The target was a bacterial N-acetylglutamate synthase.

Target sequence: MNYQGKSFRPISNSDNGETSEETLFHYQQEGNILTCEYAGGKIIKGHLIGLVDREGKINMRYHQVNTSGELMTGICHSVPEKMENGKIRLHETWQWTSGDQSKGNSVLEEI

Starting minibinder sequence: DEEELEEMFEEILNMLEDVLEKIENDEITEEEYYQLMNEATYLINEGEKEGMSEEDVEILFNFLIEVIELYVEMREEKEAKKKKKKKKQ

All structures and binding effects described here were computed, not measured.

## Candidate 1: L64M

L64M ranked about level with the starting design, which remained the incumbent. Binder L64, in helix 3, only grazed target T93, and methionine made similarly marginal contact with target N105. New packing of binder I65 against target H77 and binder E69 against target K57 brought no net benefit.

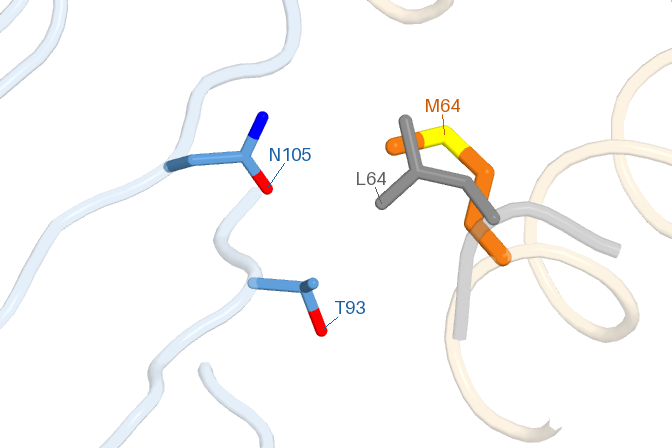
L64M near target T93 and N105, with the old side chain gray, the new one orange and target residues blue. Only one of the repeated predictions is pictured each time, with dashes for its possible hydrogen bonds; the text follows the consensus of the predictions, so the two can differ.

## Candidate 2: T41I

The calculation disfavored T41I. In helix 2, binder T41 lay against target G104 and hydrogen-bonded to N105. Isoleucine contacted target K103, G104 and N105 but lacked the hydroxyl, suggesting that added packing did not repay the lost hydrogen bond in this pose.

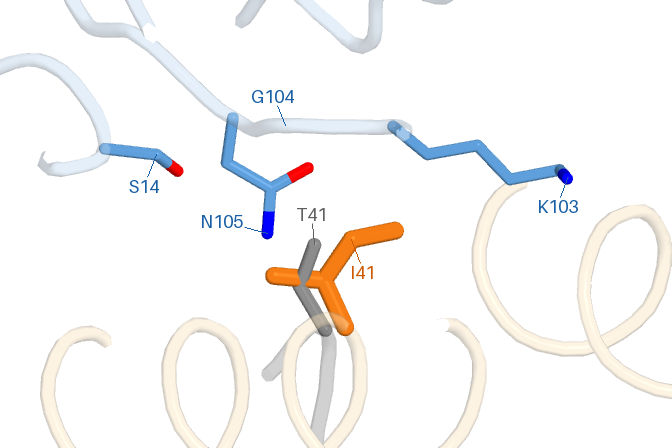
T41I with target K103, G104 and N105.

## Candidate 3: N45H

N45H ranked far worse than the incumbent. Binder N45, in helix 2, rested against target S102 and K103 and hydrogen-bonded to the K103 backbone. Histidine kept only the S102 contact, and packing shifted around binder I44, I65 and I68. The ring probably could not reproduce the amide's bonding geometry.

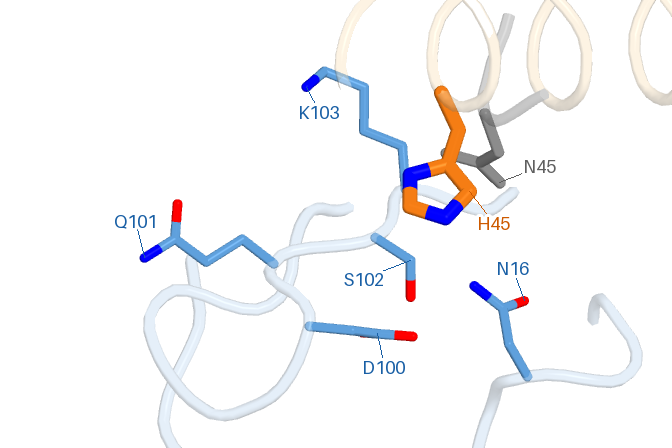
N45H beside target S102 and K103.

## Candidate 4: N45W

N45W was predicted to destabilize the complex greatly. The variant could not be placed reliably, so its contacts were unknown. A bulky indole plausibly did not fit where asparagine had approached the backbone of target K103.

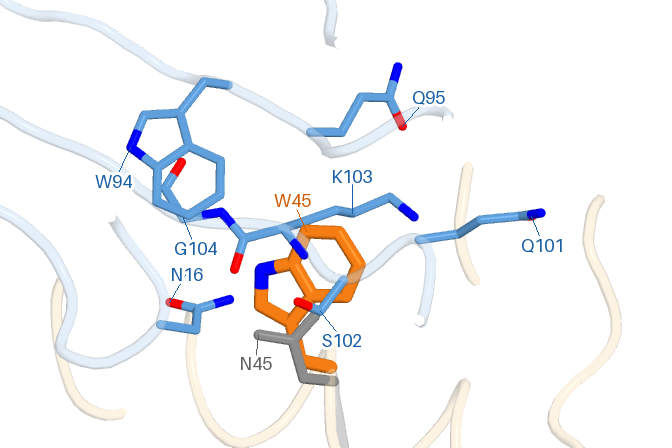
N45W superimposed on the incumbent's pose, near target S102, K103 and G104.

## Candidate 5: V72F

V72F came out far behind in the prediction. Binder V72, in helix 3, sat among the target strand residues V79, E81 and H91. No dependable arrangement emerged with phenylalanine, perhaps because a site that suited compact valine had no room for a ring.

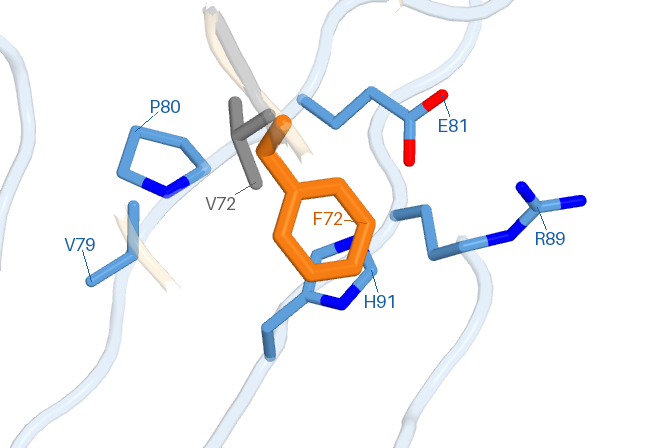
V72F overlaid on the incumbent's pose, with target V79, E81 and H91.

## Candidate 6: F61L

F61L left the ranking essentially unchanged and was not adopted. Binder F61, in helix 3, contacted target T93 and K103, whereas leucine reached only K103. Elsewhere, binder I65, T93-facing I68 and E69 gained packing against the target, while binder E79 lost its packing against target E84. An aromatic ring therefore appeared dispensable, at least with another hydrophobic side chain in its place.

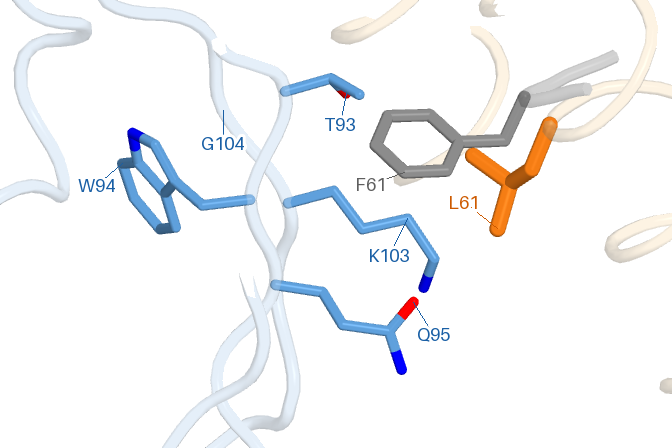
F61L with target T93 and K103.

## Candidate 7: N45Y

N45Y was far inferior by the score. No trustworthy model showed what replaced asparagine's hydrogen bond to the target K103 backbone. Like histidine and tryptophan, tyrosine can donate a hydrogen bond, but its length and shape probably put the donor in the wrong place.

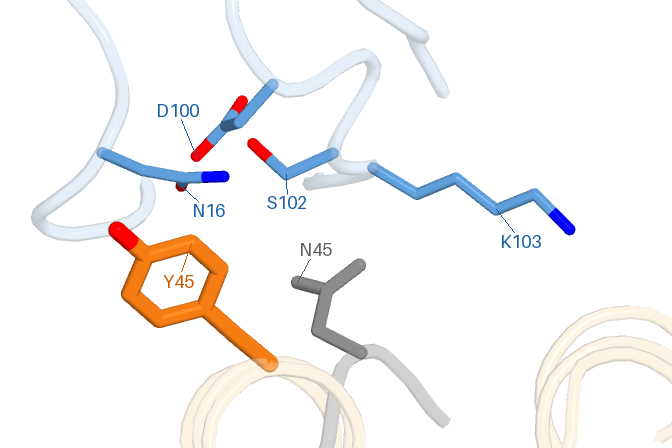
N45Y near target N16, D100, S102 and K103.

## Candidate 8: E30W

The calculation strongly disfavored E30W. Binder E30, in helix 2, formed a salt bridge with target R89, which neutral tryptophan could not supply. The variant's placement was uncertain, and the effects of lost charge and added bulk could not be separated.

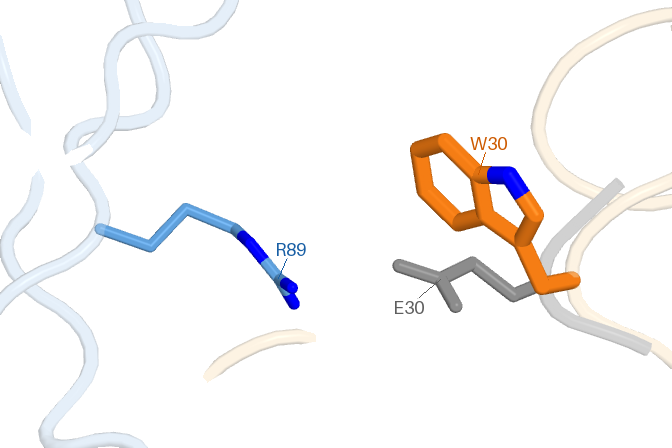
E30W superimposed on the incumbent's pose, beside target R89.

## Candidate 9: T41A

T41A roughly tied with the incumbent and was not carried forward. The modelled binder adopted a different pose, with A41 against target I33 and L51, whereas threonine had met G104 and N105. The tie therefore did not show that the hydrogen bond to target N105 was expendable at the original site.

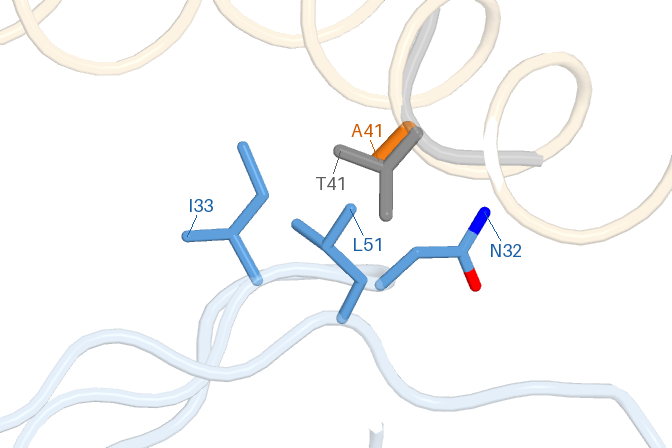
T41A with the old binder overlaid on the new pose, near target N32, I33 and L51.

## Candidate 10: N45A

N45A fell far behind the incumbent in the prediction. Alanine removed the amide that had bonded to the target K103 backbone, and the binding mode was unresolved. Since a small residue also fared badly, crowding alone seemed an insufficient explanation for this position's sensitivity. Asparagine's particular hydrogen bond probably mattered.

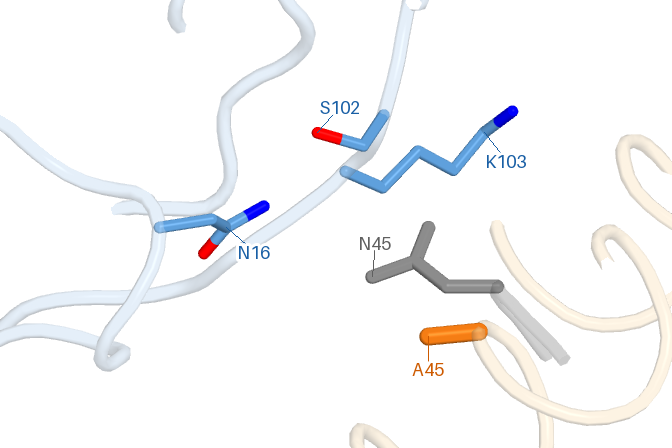
N45A with target N16, S102 and K103.

## Candidate 11: L64E

L64E ranked better and became the incumbent. Leucine had lightly brushed target T93, and glutamate made only slight contact with T93 and N105. Binder I65 and E69 gained packing against target H77 and K57, respectively, but the same gains had accompanied L64M without benefit. The contacts thus did not explain the improvement, although a charged side chain may have suited a partly exposed position.

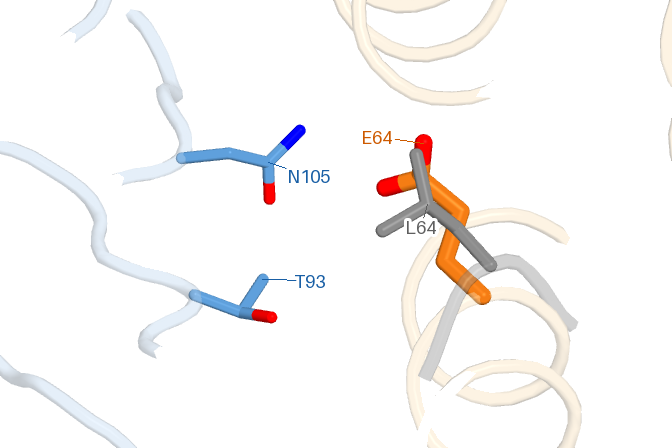
L64E near target T93 and N105.

## Candidate 12: R75F

Added to the L64E incumbent, R75F was predicted to destabilize the complex severely. Binder R75, in helix 3, packed against target E81 and formed a salt bridge with it, while lying near the like-charged target R89. Phenylalanine kept only the packing, and the bridge from binder K82 to target E84 also disappeared. Attraction to target E81 apparently outweighed any repulsion from R89.

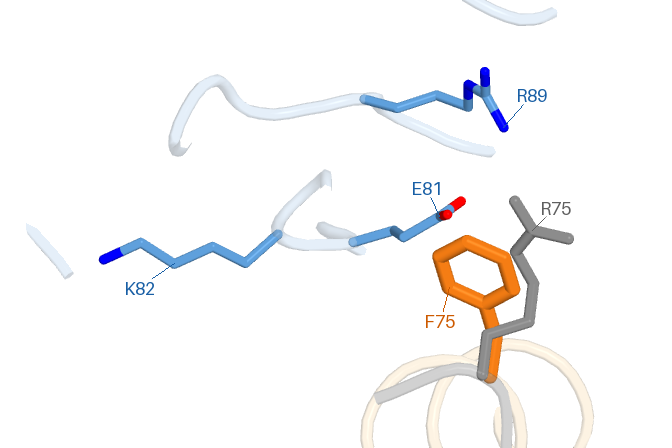
R75F with target E81, K82 and R89.

## Candidate 13: N45H

On the L64E background, N45H was inferior by the score. Histidine packed against target Q101, S102 and K103, but hydrogen-bonded to the backbone at D100 and Q101 instead of K103. Binder N38 and E48 gained hydrogen bonds to target N105 and Q95, respectively.

However, the salt bridges from binder E30 to target R89 and binder E48 to target K103 were lost, as was binder F61's contact with K103. The new bonds seemingly did not compensate for disturbing the original network.

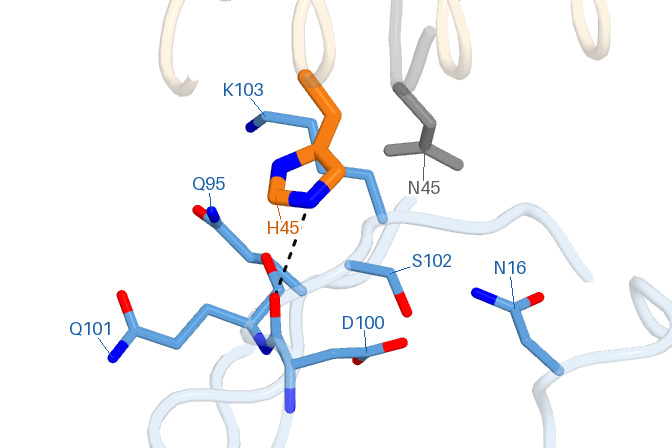
N45H with target D100, Q101, S102 and K103.

## Candidate 14: Y34F

Y34F ranked worse than the incumbent. At this helix 2 position, both rings lay against target H91 and V107. The result pointed to a role for the tyrosine hydroxyl, but the contacts did not reveal one.

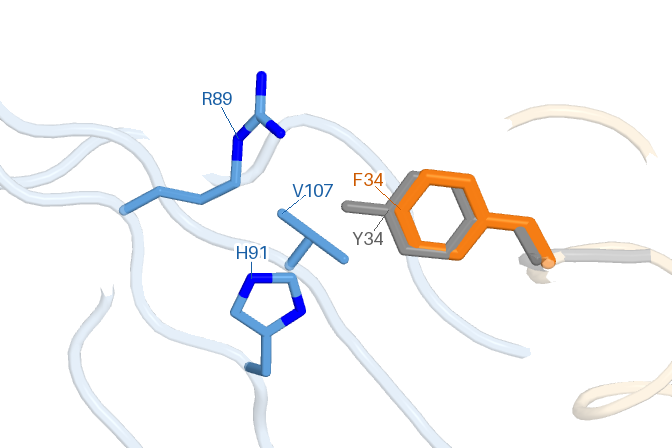
Y34F beside target R89, H91 and V107.

## Candidate 15: I65V

The calculation was about neutral on I65V, so the incumbent stood. Binder I65, in helix 3, touched target H77 and T93, while the shorter valine reached only H77. The salt bridge between binder K82 and target E84 was also lost, suggesting that neither missing contact was critical.

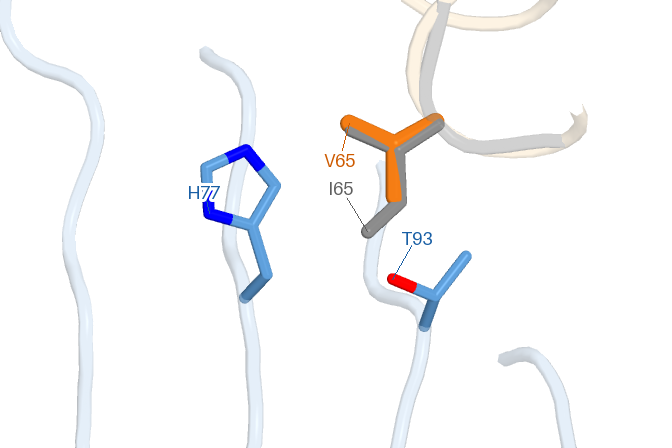
I65V with target H77 and T93.

## Candidate 16: I68T

I68T came out ahead in the prediction and was retained alongside L64E. At this helix 3 position, threonine packed against target V79 and H91 just as isoleucine had, leaving the gain unexplained by its contacts. A smaller, more polar branched side chain may have been a better neighbor for the histidine.

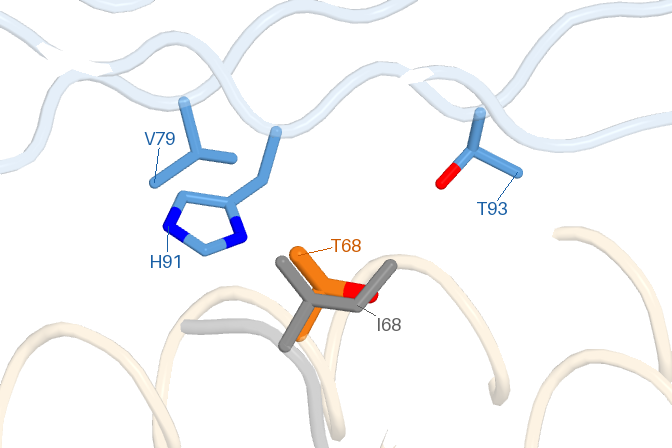
I68T near target V79, H91 and T93.

## Final design

The best design overall, L64E/I68T, ranked far better than the starting minibinder, and its interface was modelled with confidence.

Final sequence: DEEELEEMFEEILNMLEDVLEKIENDEITEEEYYQLMNEATYLINEGEKEGMSEEDVEILFNFEIEVTELYVEMREEKEAKKKKKKKKQ

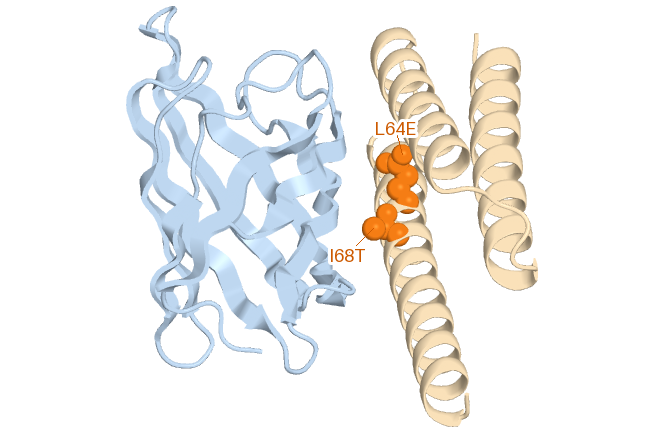
The final complex, with the target pale blue, the binder pale orange and the L64E/I68T side chains as orange spheres.

## What the predictions favored

The predictions favored binder helices 2 and 3 lying against the target's strands and adjoining loops, held by well-placed polar groups. Asparagine at binder position 45, bonded to the target K103 backbone, outranked every replacement tried. Binder E30 and R75 supplied charges complementary to target R89 and E81, and binder T41 offered a hydroxyl to target N105.

Around target V79 and H91, the preferred binder residues were compact valine at 72 and threonine at 68, with tyrosine preferred over phenylalanine at 34. Glutamate outranked leucine at the peripheral position 64, while positions 61 and 65 tolerated smaller hydrophobic side chains.

The calculations argued against replacing binder N45, placing isoleucine at 41, putting a bulky ring at 72, or trading the charges at 30 and 75 for aromatic side chains.